User: How can a nanobody grip a surface that mixes charged side chains with greasy ones? The target is a dinitrogenase iron-molybdenum cofactor biosynthesis protein from Euryarchaeota.

Target: MRIGIPVMDKNGYESIIGQHFGRVPYFAIVDMEKKDISFIDNTSEHFGGMGKPPELLRSNDVEIMLCSALGPKAIQLFESYGIEIFVGASGTVRNTMEQWKNGNLREATDANACKEHRH

Starting nanobody: QVQLVESGGGLVQAGDSLTLSCAASGRSLRGYTVGWFRQHPGKEREFVASIVMFDGSTYYADSVKGRFTISRDDVKNMVYLQMNSLKPEDTAVYYCAAVRALNPNLPEEKYDYWGQGTQVTVSS

Backbone model:
């Protein structure tokens, strides 16, 4: 089980999560079986948009992305690559992993995306 | 979405063994914690046992510890409750439940998905 997290730096579990998955410099990759953390550059370009980050994450065997927020079109795109999305993450990779493990992040699906118009 | 279906309930005598099954569909349970809960007639539902599907970590209520064993089959997307040395006090409707978490110690209120329940009746 490999988890992708958009981050602003490469500081292990203390890396700060980014607000927009397509505009962050890196993704943290947490491997739950190996109990390690690694980083990939977001080479999908800050120019290109959403189509590259899901492909990049999928090529690294990422099954789950944890992030602060995601728009409806991005949710559909990640789902099309078989990547599950959780929103409401804040702080560091460590905080985000703890939130997710304890069921404190909410899964974003195409079905529930319309219910969040206020945010 | 996860759908859960319990099976294996029935009428048994005190001292007998029984295995409950929880079949999941719609998704793999790999990122979930699965719990068994039971409800005695006229009482609040109570925790029985839980398992973290990812690492196999378990937690048991004191009343069933040593008699009940929770287990998983990741390939079949199944969770089992082996109930040994059954007592009349074990008579209840048993529910399978799941939550997207990796913590076996979560309260009942955190569980998002529930089966319909299976009756277990232990006669003296």
């Amino acid at each position: 089980m490999r988890i992708g997290i958009p981050v602003m730096d490469k500081n292990g579990y203390e890396s700060i999560i980014g607000q927009h998955f397509g505009r962050v410099p890196y993704f943290a990759i947490v491997d739950m079986e190996k109990k390690d953390i690694s980083f990939i550059d977001n080479t999908s370009e800050h120019f290109g948009g959403m189509g590259k980050p899901p492909e990049l994450l999928r090529s690294n065997d990422v099954e789950i992305m944890l992030c602060s927020a995601l728009g409806p079109k991005a949710i559909q795109l990640f789902e099309s690559y078989g990547i599950e999305i959780f929103v409401g993450a804040s702080g560091t990779v460590r905080n985000t992993m703890e939130q997710w493990k304890n069921g404190n992040l909410r899964e974003a699906t195409d079905a529930n995306a319309c219910k969040e118009h206020r945010h | 979405q996860v759908q859960l279906v319990e099976s294996g309930g029935g009428l048994v005598q005190a001292g007998d063994s029984l295995t409950l099954s929880c079949a999941a569909s719609g998704r793999s349970l790999r990122g979930y914690t699965v719990g068994w809960f039971r409800q005695h007639p006229g009482k609040e539902r109570e925790f029985v046992a839980s398992i973290v599907m990812f690492d196999g970590s378990t937690y048991y209520a004191d009343s069933v510890k040593g008699r009940f064993t929770i287990s998983r089959d990741d390939v079949k997307n199944m969770v089992y409750l082996q109930m040994n040395s059954l007592k009349p006090e074990d008579t209840a409707v048993y529910y399978c439940a799941a939550v997207r978490a990796l913590n076996p110690n979560l309260p009942e209120e955190k569980y998002d998905y529930w089966g319909q329940g299976t009756q277990v009746t232990v006669s003296s």

Reply: It has to balance pairing charges against the cost of stripping water from them, while fitting the nonpolar patches. All structures and outcomes here are computed, not measured. Numbering runs sequentially along each chain, not by an antibody scheme.

User: The binder's Arg30, in CDR1, lies against target Met1 and forms salt bridges with Glu33 and Glu63. Would R30S change binding?

Reply: Yes, the mutant is predicted to bind more weakly. Serine only grazes Met1, and losing both salt bridges is the likely cost.

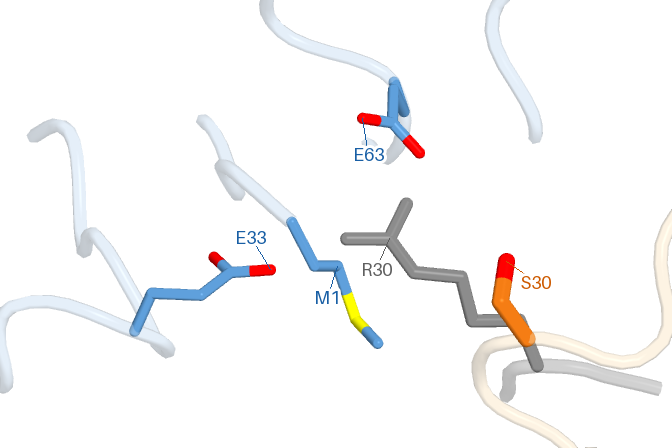
R30S near target Met1, Glu33 and Glu63, with the old side chain gray, the new one orange and target residues blue. The close-ups each come from a single predicted structure, whose polar contacts are dashed; the text goes by what most predictions agree on, which may be fewer bonds.

User: Is R30A, replacing that same arginine, an upgrade?

Reply: No, it's a predicted downgrade. Alanine also just brushes Met1, suggesting that this acidic patch needs reach and positive charge.

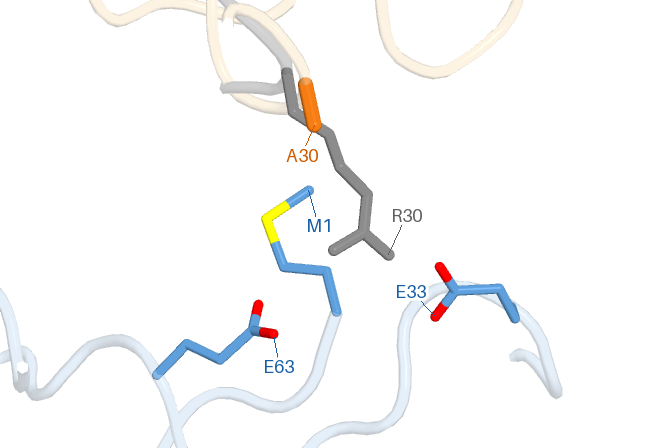
R30A near target Met1, Glu33 and Glu63.

User: The binder's Ala101, in CDR3, lightly touches the target loop and helix from Trp100 to Gly103. Rate A101D.

Reply: Very harmful, by prediction. No reliable pose emerges, perhaps because a carboxylate is hard to bury so close to the target.

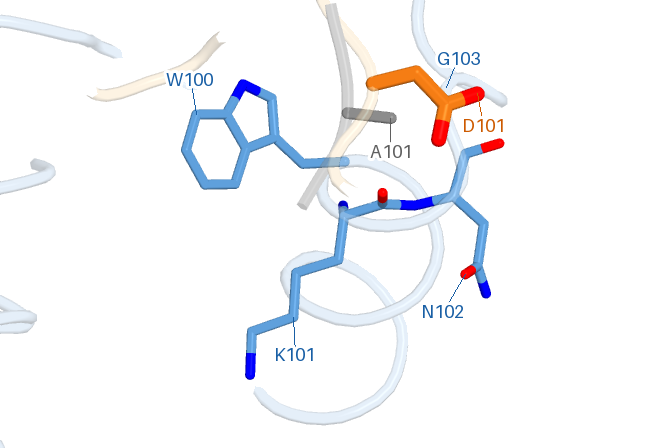
A101D beside target Trp100, Lys101, Asn102 and Gly103.

User: The binder's Phe54, in CDR2, rests on target Met1, Met32 and Glu33. What's the outcome of F54H?

Reply: A reduction in predicted binding. Histidine keeps the methionines but loses Glu33, and its smaller, polar ring probably covers them less well.

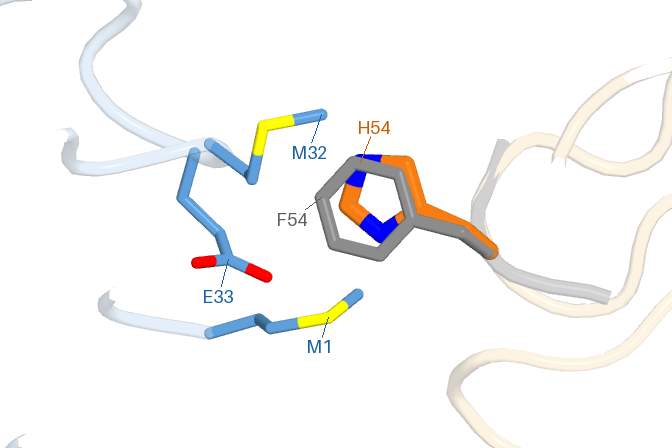
F54H near target Met1, Met32 and Glu33.

User: The binder's Gly31, in CDR1, skims target Met1. Is G31F a help or a hindrance?

Reply: A hindrance, as modelled. The ring reaches target Met1, Met32 and Trp100, but binder Phe54 loses Met1 and Glu33, and binder Leu102 loses Trp100. It seems to displace its neighbours.

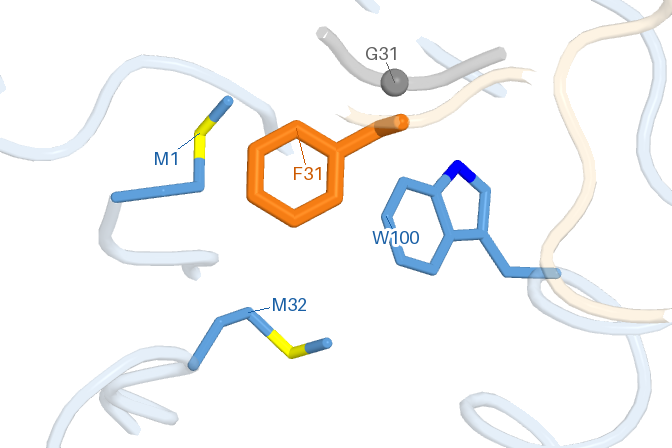
G31F near target Met1, Met32 and Trp100.

User: The binder's Leu106, in CDR3, grazes target Asn102. Which way does affinity move with L106F?

Reply: Predicted affinity stays about level, so the parent sequence stands. Phenylalanine settles against Asn102, and binder Arg100 gains contact with target Trp100 but loses Glu84, while binder Arg30 loses Met1 and Glu63. The changes may cancel.

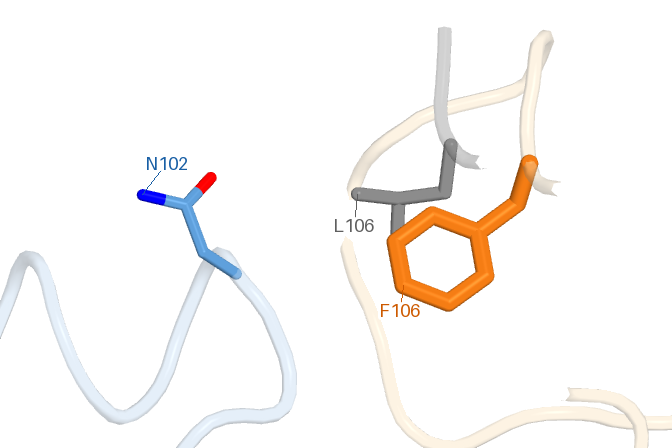
L106F beside target Asn102.

User: Would A101W, at the binder alanine close to target Trp100 through Gly103, alter binding?

Reply: Yes, it is predicted to bind far more weakly, with no dependable pose. There is probably no room for an indole.

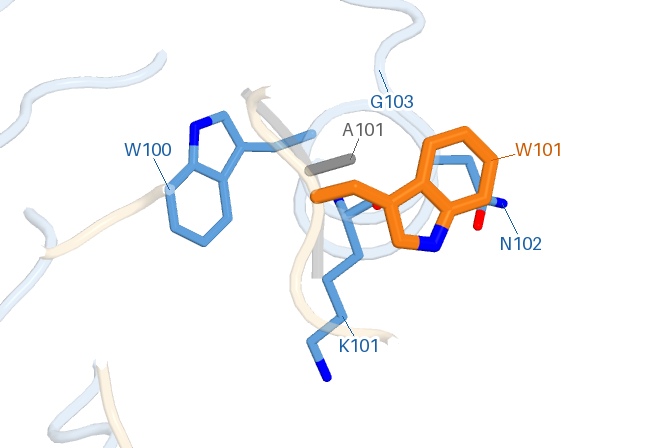
A101W beside target Trp100, Lys101, Asn102 and Gly103.

User: The binder's Arg100, in CDR3, pairs with target Glu84 and leans on Phe86, while its Leu106 grazes Asn102. Is R100G with L106V an upgrade?

Reply: Yes, a predicted upgrade, and this becomes the parent sequence. Both new residues make only faint contact. Elsewhere, binder Tyr32 hydrogen-bonds to target Glu107, and binder Asn103 gains a backbone hydrogen bond with target Lys101. Binder Arg27 loses Glu107, which Asp112 now approaches. The loops may seat better, but this mutant cannot separate the two mutations.

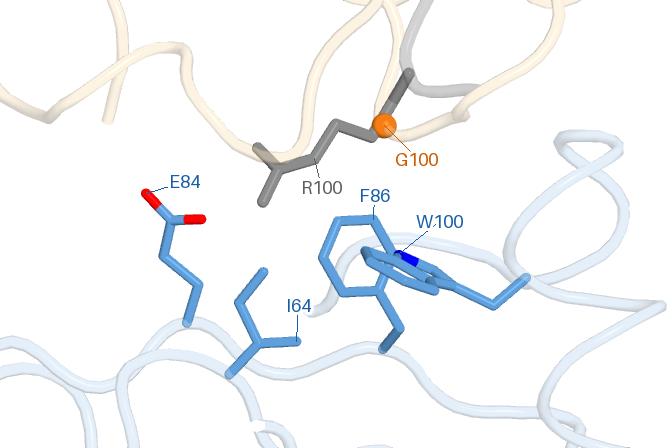
R100G near target Ile64, Glu84, Phe86 and Trp100.

User: The binder's Val106 has only slight contact with target Asn102. Rate V106R.

Reply: Strongly harmful, the prediction says. Arginine lies against Asn102 and hydrogen-bonds to its backbone, but binder Lys110 loses its bond to target Asn104. The added charge may unsettle CDR3.

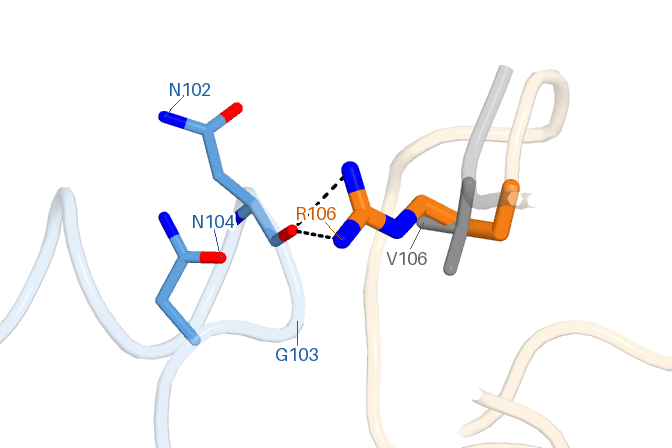
V106R near target Asn102, Gly103 and Asn104.

User: The binder's Gly100 brushes target Phe86, Trp100 and Gly103. What's the outcome of G100R?

Reply: A large predicted reduction. Arginine regains Glu84 and rests on Phe86 and Trp100, but the new hydrogen bonds from binder Tyr32 and Asn103 vanish. With Val106 unchanged, this points to arginine's removal as the earlier gain: its salt bridge apparently doesn't repay a poorer fit.

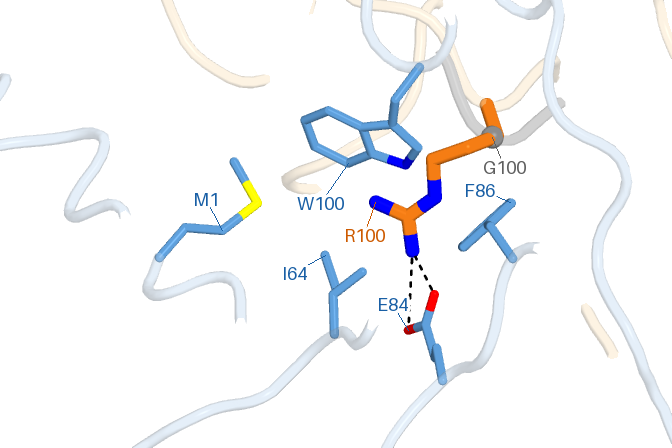
G100R near target Glu84, Phe86 and Trp100.

User: The binder's Arg27, in CDR1, now forms salt bridges with target Glu79 and Glu84. What's your verdict on R27H?

Reply: A predicted help, so it joins the parent sequence. Histidine lies against Glu84 and hydrogen-bonds to it, and binder Tyr32 gains contact with target Phe86. The compact ring may let CDR1 sit closer.

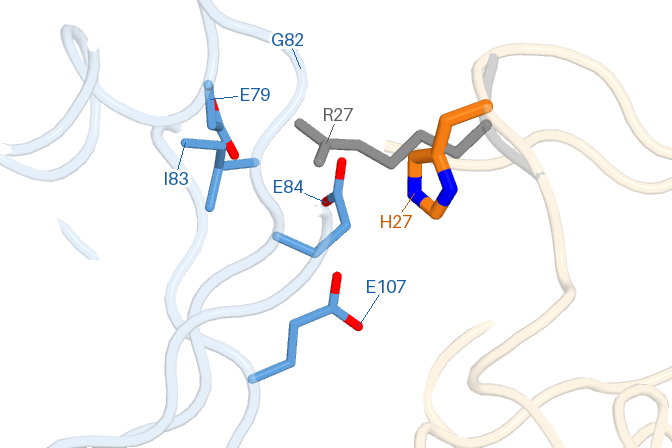
R27H near target Glu79, Glu84 and Glu107.

User: The binder's Phe54 covers target Met1, Met32 and Glu33, and its CDR3 Asp112 sits near the like-charged target Glu107. Where does affinity go with F54K plus D112E?

Reply: Sharply downward, by prediction. Lysine keeps Met1 and pairs with Glu33, but loses Met32, and binder Arg30 loses Glu33. Glu112 bonds to the backbone of Glu107, yet the like charges remain close. Either mutation could be responsible.

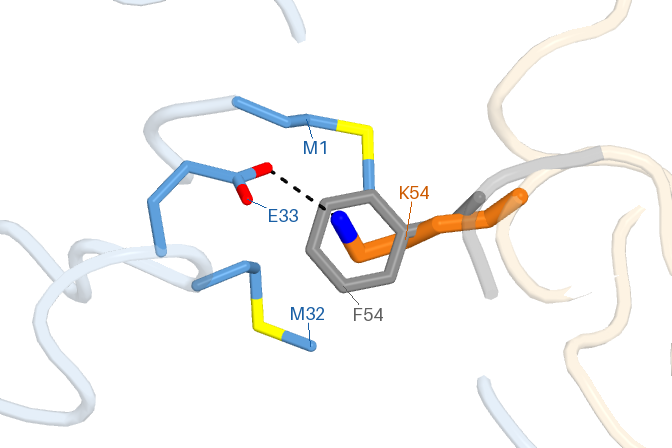
F54K, made together with D112E, near target Met1, Met32 and Glu33.

User: Would F54N, replacing that same ring on the methionines, change binding?

Reply: Yes, predicted binding is much weaker. Asparagine retains only target Met1, probably being too short and polar for the patch.

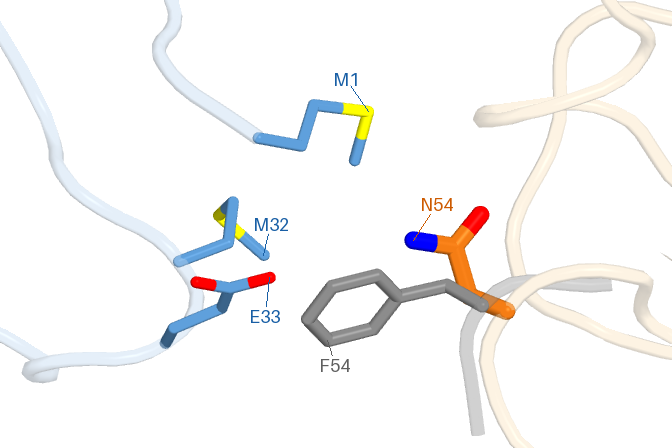
F54N near target Met1, Met32 and Glu33.

User: Is F54K alone an upgrade over the phenylalanine there?

Reply: No, it's a steep predicted downgrade, without a trustworthy pose. Lysine therefore does damage without D112E, likely because the methionines favor a nonpolar partner.

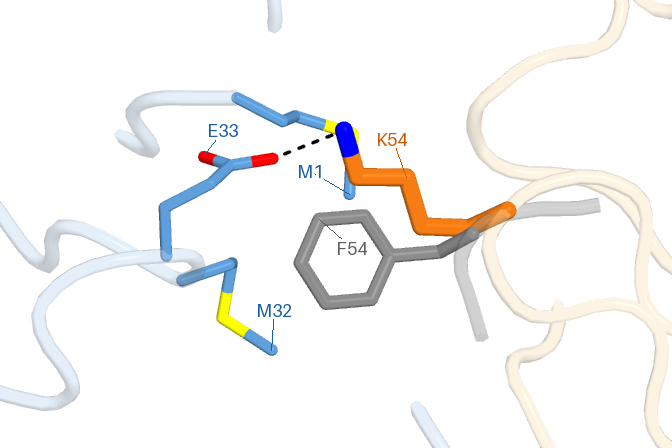
F54K alone near target Met1, Met32 and Glu33.

User: Rate G100I, at the binder glycine that brushes target Phe86, Trp100 and Gly103.

Reply: Beneficial, most likely, and the parent sequence takes it on. Isoleucine packs against target Phe86, Arg106 and Glu107, and the backbone of binder Gly31 bonds to target Trp100. Filling this space with an uncharged side chain seems to outweigh the hydrogen bonds lost from binder Tyr32 to Glu107 and from binder Asn103 to Asn102.

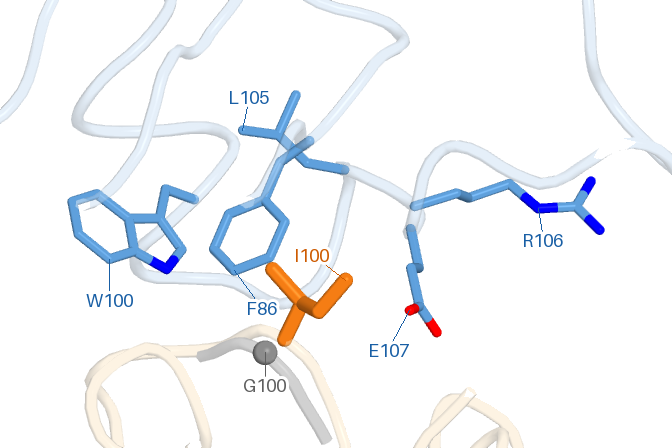
G100I near target Phe86, Trp100, Arg106 and Glu107.

User: The binder's Ala101 now lightly touches target Trp100, Lys101 and Gly103. What's the outcome of A101G?

Reply: A large predicted reduction, with no credible pose. Crowding cannot explain this one. Alanine may both fit a tight space and steady a loop that glycine loosens.

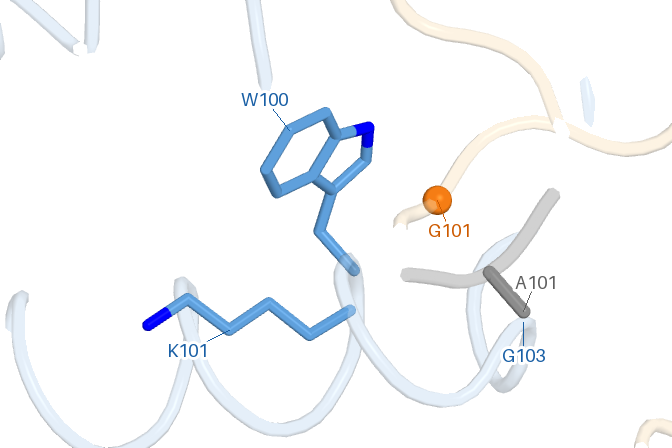
A101G beside target Trp100, Lys101 and Gly103.

User: The binder's Ile100 sits against target Phe86, Arg106 and Glu107. Does I100L help or hinder?

Reply: It is predicted to hinder. Leucine keeps Phe86 but trades Arg106 and Glu107 for Trp100. The two are isomers, so the branching position probably matters.

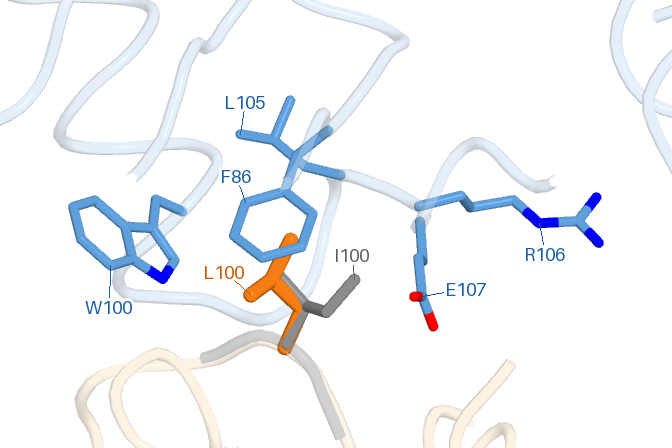
I100L near target Phe86, Trp100, Arg106 and Glu107.

User: Beside Ala101 and its light contacts, the binder's Leu102 rests on target Trp100 and Lys101, bonding backbone to backbone with the lysine. Where does affinity go with A101R plus L102E?

Reply: Far downward in the prediction, and no convincing pose appears. Two charges probably disrupt a snug contact, though their separate effects are unknown.

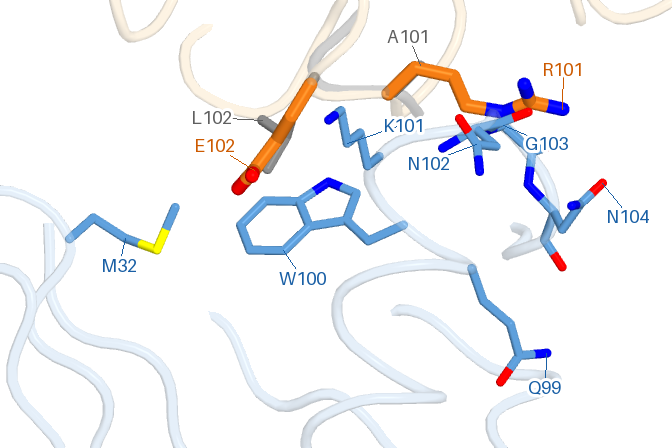
A101R and L102E laid onto the parent sequence's pose, near target Trp100, Lys101, Asn102 and Gly103.

User: Which design comes out best, and what does this target want?

Reply: The best carries R27H, R100I and L106V, and is predicted to bind far better than the start, with a confidently modelled interface.

Final nanobody: QVQLVESGGGLVQAGDSLTLSCAASGHSLRGYTVGWFRQHPGKEREFVASIVMFDGSTYYADSVKGRFTISRDDVKNMVYLQMNSLKPEDTAVYYCAAVIALNPNVPEEKYDYWGQGTQVTVSS

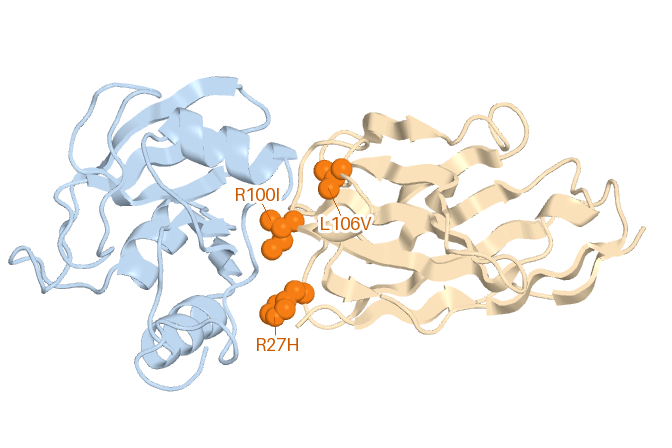
The final complex, with the target pale blue, the binder pale orange and side chains that differ from the start as orange spheres.

The predictions favor a long cation at binder position 30 for target Glu33 and Glu63, and phenylalanine at 54 over Met1 and Met32. They prefer histidine at 27 against Glu84, and isoleucine at 100 against Phe86. In CDR3, they favor keeping Ala101, with Leu102 and Asn103 bonding to the backbone of target Lys101 and Lys110 bonding to Asn104, while 106 tolerates nonpolar residues.

They disfavor bulk at binder position 31, polar replacements at 54, arginine at 100 or 106, and every substitution tried at 101. A salt bridge appears worthwhile here only when the surrounding loops still fit.